Substitutions in a minibinder against an ArsR/SmtB family transcription factor

The target was an ArsR/SmtB family transcription factor from Phyllobacteriaceae, or possibly one domain of it. The site comprised a largely nonpolar helical surface bordered by charged residues and adjoining strands. All structures and binding effects described here were computed rather than measured.

Target sequence: MIENDLFKALADPTRRTIFEKLAHGSMNASDLRQGMTISQPAMSQHLAVLRKARLVREERQGRFVNYQVDPEGLALIAGWLAKYRAYWPARIDALKDLLKDMDQ

Starting minibinder, 79 residues: MSEEEKRELREALRRKIEEAEELLREPRTPENRRRLRRIAENIARLLAKGLLGGAFESAEEVEEVARDLAEIWREVRRE

Binder helix 2 lay against target F19, A23, H24 and L74 and reached strand residues R57, Q68 and V69. Helix 3 followed the target from P71 to W88. Each candidate was made from, and compared with, the best design so far, termed the parent sequence.

1. Where E41→Q/E63→D/A70→H was introduced, predicted affinity fell. Binder Q41 still touched target Q68 but lost the hydrogen bond to it and the salt bridge with R57. The shorter binder D63 no longer paired with target R85, and binder position 70 remained peripheral. The lost charge pairs offered a likely explanation, though their effects were not separated. The starting design was kept.

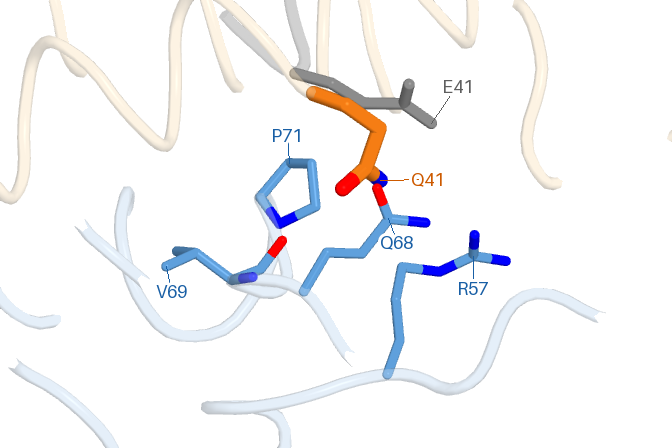
Binder E41→Q, with the old side chain in gray, the new one in orange, and target R57, Q68, V69 and P71 in blue. Throughout, dashed lines are the polar contacts of just the one model drawn; the discussion ignores those that don't recur across predictions.

2. With R37→E/R38→V/A44→R/L52→A in place, the binder was predicted to fall far short of the parent sequence, which was retained. No reliable binding arrangement emerged. Binder A44 had rested against target P71, and binder L52 against target E20 and L99. Crowding by arginine or loss of the leucine's nonpolar surface could each have contributed.

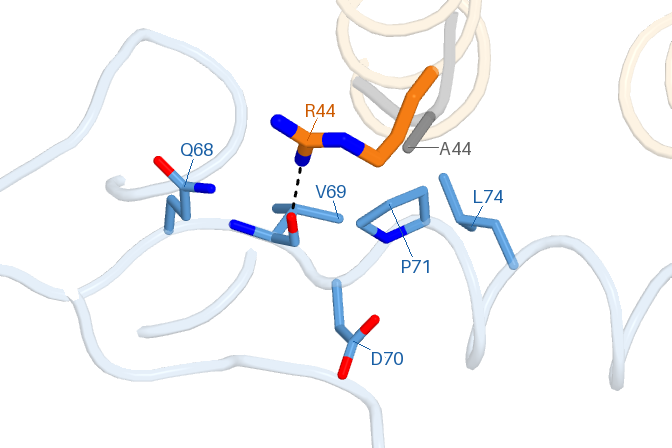
Binder A44→R beside target V69, D70, P71 and L74.

3. In the model, K49→R appeared to leave the binder better at binding the target. On helix 2, the lysine had contacted only target H24, whereas arginine touched both A23 and H24 and hydrogen-bonded to the latter. Its broad guanidinium group probably suited the end of this target helix. Binder R45 also gained contact with target V69, and the candidate became the parent sequence.

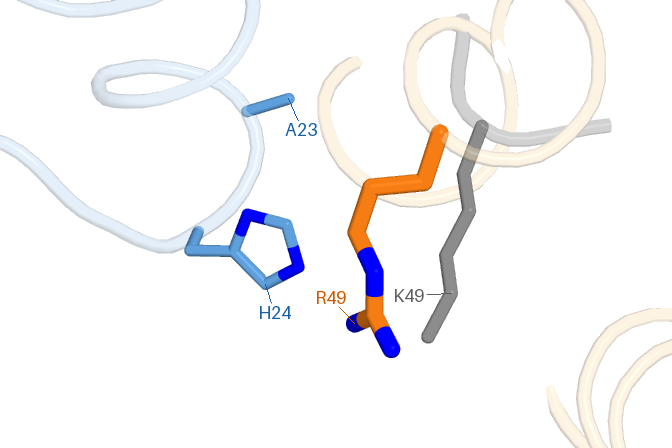
Binder K49→R with target A23 and H24.

4. Computed affinity following R45→V/F56→Y/E57→K/A66→N turned out much lower, and the candidate was dropped. Its position on the target was uncertain. Binder R45 had spanned target A23, G25 and V69, and binder A66 had fitted against target A75 and A78. Shortening the former or making the latter larger and polar seemed likelier causes than the loop substitutions, at positions that had lacked steady contacts.

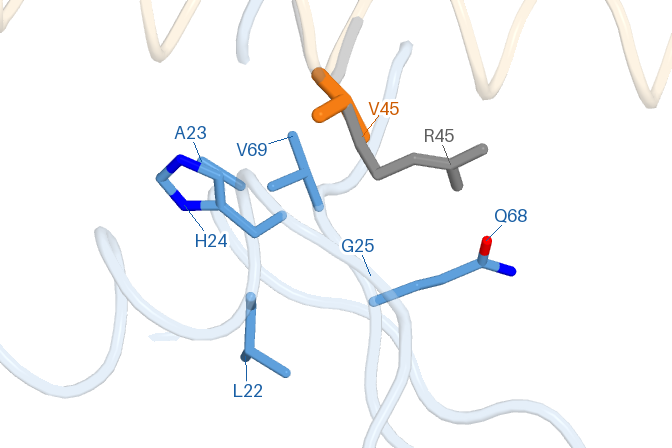
Binder R45→V, overlaid on the earlier design's pose, near target A23, H24, G25 and V69.

5. What F56→W/E57→N/E60→R/R67→I did to predicted binding was weaken it. Binder loop positions 56 and 57 and helix 3 position 67 had no persistent target contact before or after. Binder R60, like the glutamate it replaced, only grazed target R85. Charge repulsion was conceivable there, but the contacts gave no clear explanation. The parent sequence stood.

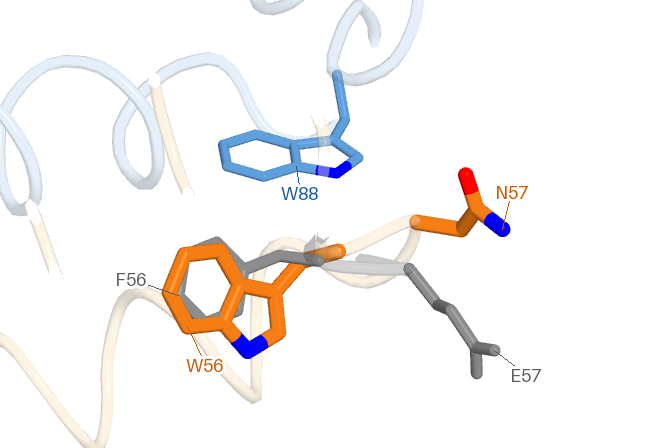
Binder F56→W/E57→N near target W88, with the old binder superimposed on the new pose.

6. The modelled interface after A66→E was plausibly far less stable, and alanine was retained. The candidate could not be placed with confidence. On helix 3, the alanine's methyl group had met target A75 and A78. This single substitution suggested that the snug, nonpolar site had neither room for glutamate nor a partner for its charge.

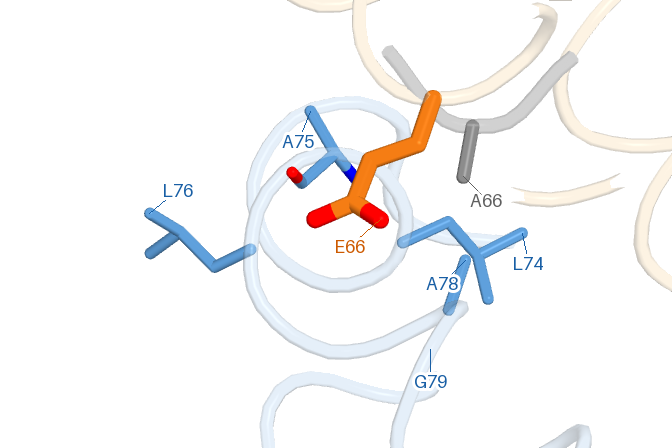
Binder A66→E among target L74, A75, A78 and G79.

7. Where G54→E/V62→I/E71→R/R77→K was made, predicted affinity climbed. Neither binder G54 nor V62 had steadily engaged the target in the parent sequence. The new loop glutamate lay against target K96 and formed a salt bridge with K100, while the larger isoleucine on helix 3 reached target A78 and A82. Binder K77 preserved the salt bridge to target E72, and binder position 71 stayed out of contact. Either new interaction might have supplied the gain, and all four substitutions were carried forward.

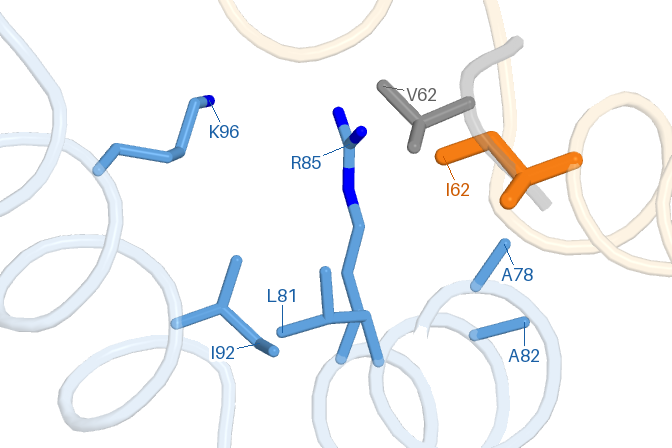
Binder V62→I with target A78, L81, A82 and R85.

8. With R45→L/A59→V/E63→Q in place, the binder greatly underperformed the parent sequence in the prediction and was discarded. No dependable complex was obtained. Binder R45 had contacted target A23, G25 and V69, and binder A59 target A82 and R85, while binder E63 had been marginal. As in candidate 4, replacing R45 accompanied a large loss, but neither candidate isolated it.

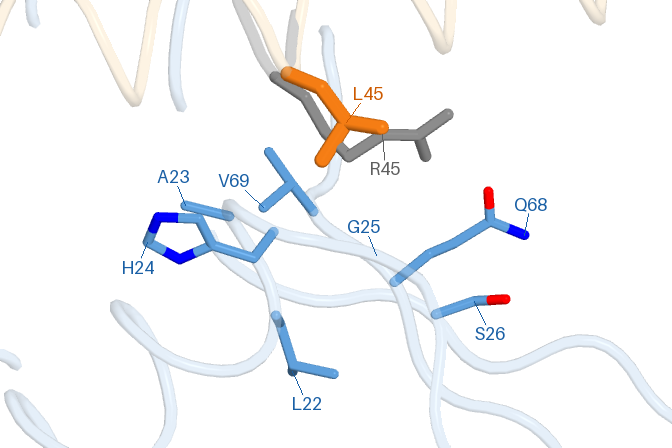
Binder R45→L near target A23, H24, G25, Q68 and V69.

9. In the model, I39→L appeared to leave the binder worse at binding the target, so isoleucine stayed. Neither side chain at this helix 2 position touched the target consistently. The contacts did not explain the result, although altered branching might have disturbed the binder's own packing.

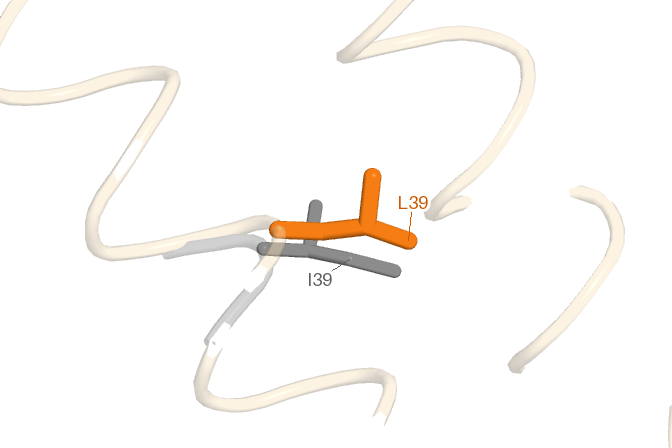
Binder I39→L, with no target residue close enough to be drawn.

10. Predicted affinity following L52→E turned out sharply lower, and the substitution was rejected. On helix 2, leucine had covered target F19, E20 and L99. Glutamate gave up that packing and brought a negative charge close to target E20, probably adding repulsion. The hydrogen bond from binder E41 to target Q68 also disappeared, as did contact between binder A48 and target V69.

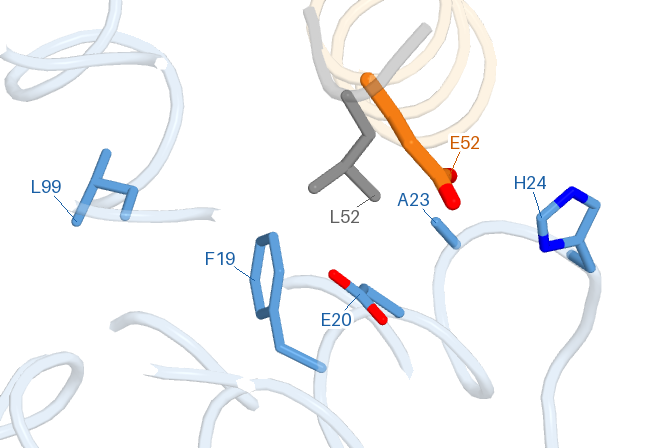
Binder L52→E with target F19, E20 and L99.

11. What R49→E did to computed binding was weaken it greatly, and arginine was kept. Glutamate still touched target H24 but no longer A23. Binder R45 also lost target G25 and V69, and binder L52 lost target L99. The shorter, acidic side chain therefore seemed to loosen a wider stretch of helix 2.

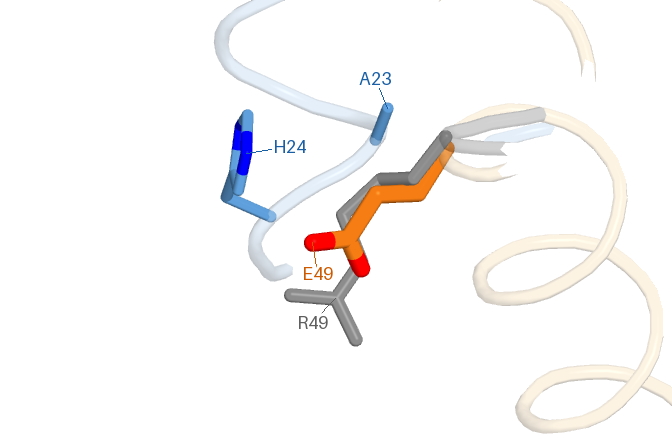
Binder R49→E beside target A23 and H24.

12. The predicted interface after E41→Q/A48→K/E54→R/A66→F was plausibly much less stable, leaving the parent sequence unchanged. The binding geometry was unresolved. The substitutions removed the acidic partners of target R57 and K100. They also put bulky side chains where binder A48 had met target F19 and V69, and binder A66 target A75 and A78. Both lost charge pairing and crowding were possible causes.

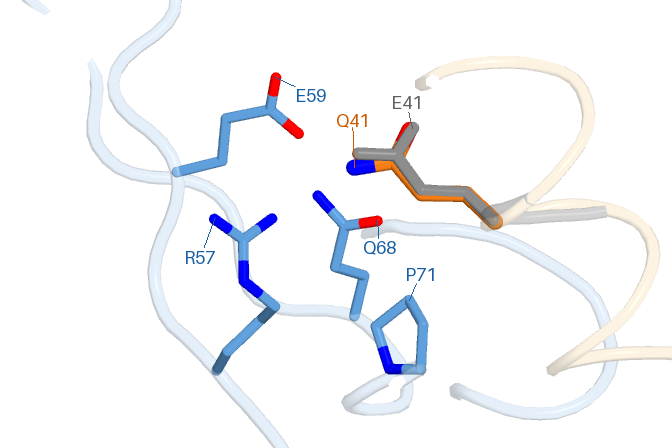
Binder E41→Q, overlaid on the earlier design's pose, with target R57, E59, Q68 and P71.

13. Where E26→R/R37→K/N42→E was introduced, modelled affinity rose. On helix 2, binder R37 had only brushed target E59, whereas lysine formed a salt bridge with it despite lying near target R57. Binder positions 26 and 42 had no lasting target contact in either form. The new pair may have helped, though it was not tested alone. The gain came despite loss of the hydrogen bond to target Q68, the packing against L99 and the salt bridge to K100. This candidate became the parent sequence.

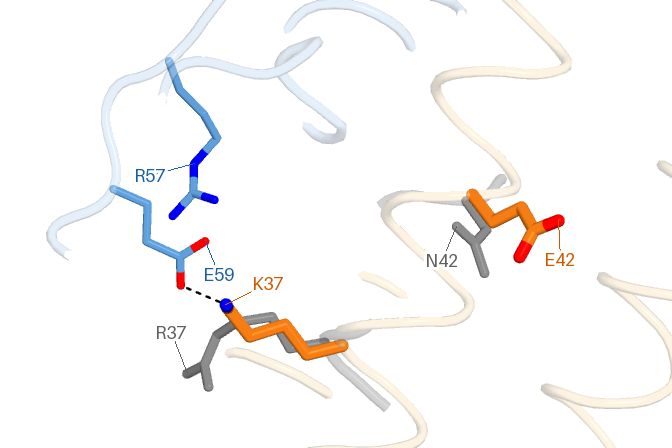
Binder R37→K/N42→E with target R57 and E59.

14. With E41→T in place, the binder was predicted to perform far below the parent sequence, and glutamate was retained. Threonine kept contact with target Q68 but lost the salt bridge to R57, while binder A48 parted from target V69. Consistent with candidates 1 and 12, pairing with target R57 appeared to outweigh any repulsion between binder E41 and target E59.

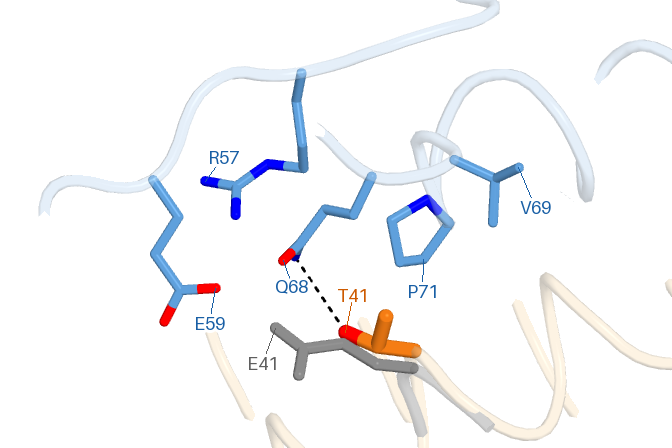
Binder E41→T near target R57, E59, Q68 and V69.

15. In the model, A40→S/L52→G/A59→F appeared to leave the binder far worse at binding, and it was set aside. Binder G52 lost the leucine's packing against target F19 and E20. Binder F59 met target I92 and K96 instead of A82, and binder I62 lost target A78 and A82, suggesting that the bulky ring displaced helix 3. Binder position 40 remained marginal. The individual effects could not be separated.

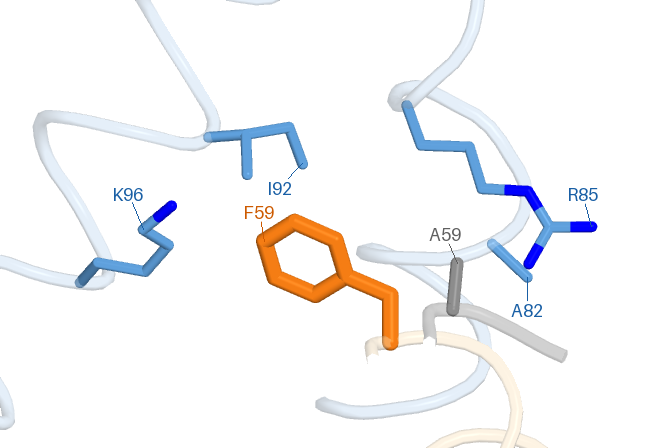
Binder A59→F with target A82, R85, I92 and K96.

16. Expected affinity following L51→I/I62→E/L69→E turned out much lower, so none of these was adopted. Binder I51 kept contact with target A78 and added L81. On helix 3, however, binder E62 only skimmed target A82, and binder E69 scarcely reached target P71 and A75, where the hydrophobic residues had packed closely. Carboxylates were probably a poor match for this nonpolar face.

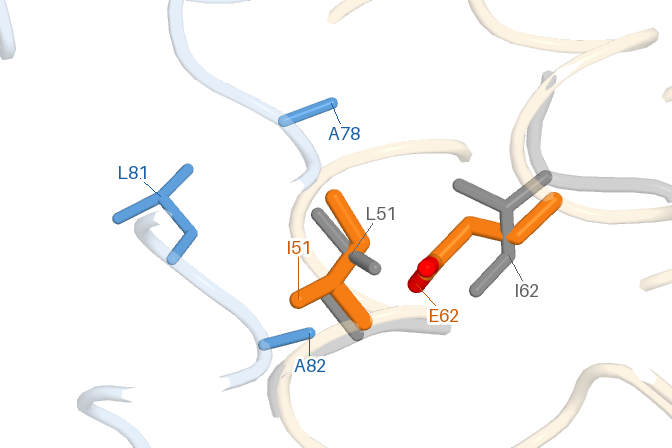
Binder L51→I/I62→E near target A78, L81 and A82, with the old binder superimposed on the new pose.

17. What A59→P did to predicted binding was leave it about as it was. Proline contacted target A82 just as alanine had. Unlike the phenylalanine in candidate 15, it is compact, and its location near the start of helix 3 probably made its restricted backbone tolerable. The parent sequence kept alanine.

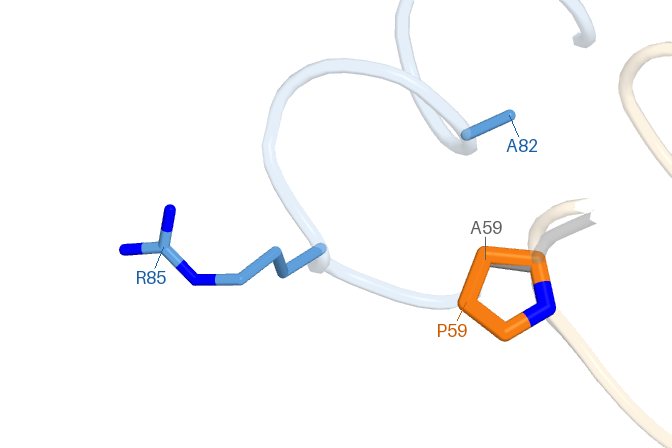
Binder A59→P beside target A82 and R85.

The best design overall was candidate 13, which carried E26→R/R37→K/N42→E/K49→R/G54→E/V62→I/E71→R/R77→K. It was predicted to bind far better than the starting design, and its interface was modelled with confidence.

Final sequence: MSEEEKRELREALRRKIEEAEELLRRPRTPENRRRLKRIAEEIARLLARGLLGEAFESAEEIEEVARDLARIWREVKRE

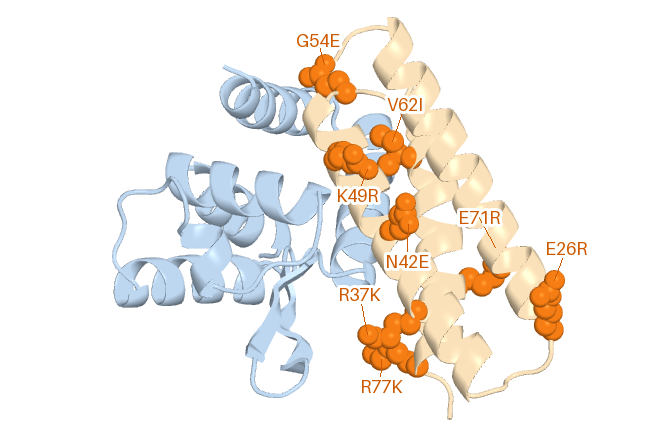
The final complex, with the target in pale blue, the binder in pale orange, and side chains that differ from the start as orange spheres.

The predictions favored a nonpolar center with closely matched side-chain sizes. Larger hydrophobic binder residues covered the target: L52 against target F19 and E20, L47 and L51 against A78, I62 against A78 and A82, and L69 and W73 around P71. Alanine suited the close approaches at binder positions 44, 48 and 66, while position 59 accepted alanine or proline.

Around this center, the predictions favored arginine at binder position 49, which in the final model lay against target H24 and hydrogen-bonded to the backbone of A23, and glutamate at binder position 41, opposite target R57. Binder R45 across target A23 to G25 and V69, K37 opposite target E59, and a basic residue at 77 opposite target E72 also appeared suitable, although none was varied alone.

The clearest things to avoid for predicted affinity were glutamate at binder positions 49, 52 or 66 and loss of the carboxylate at 41, with a smaller penalty for leucine at 39. Combined substitutions also argued, less directly, against bulky residues at the interface alanines and acidic residues at binder positions 62 and 69.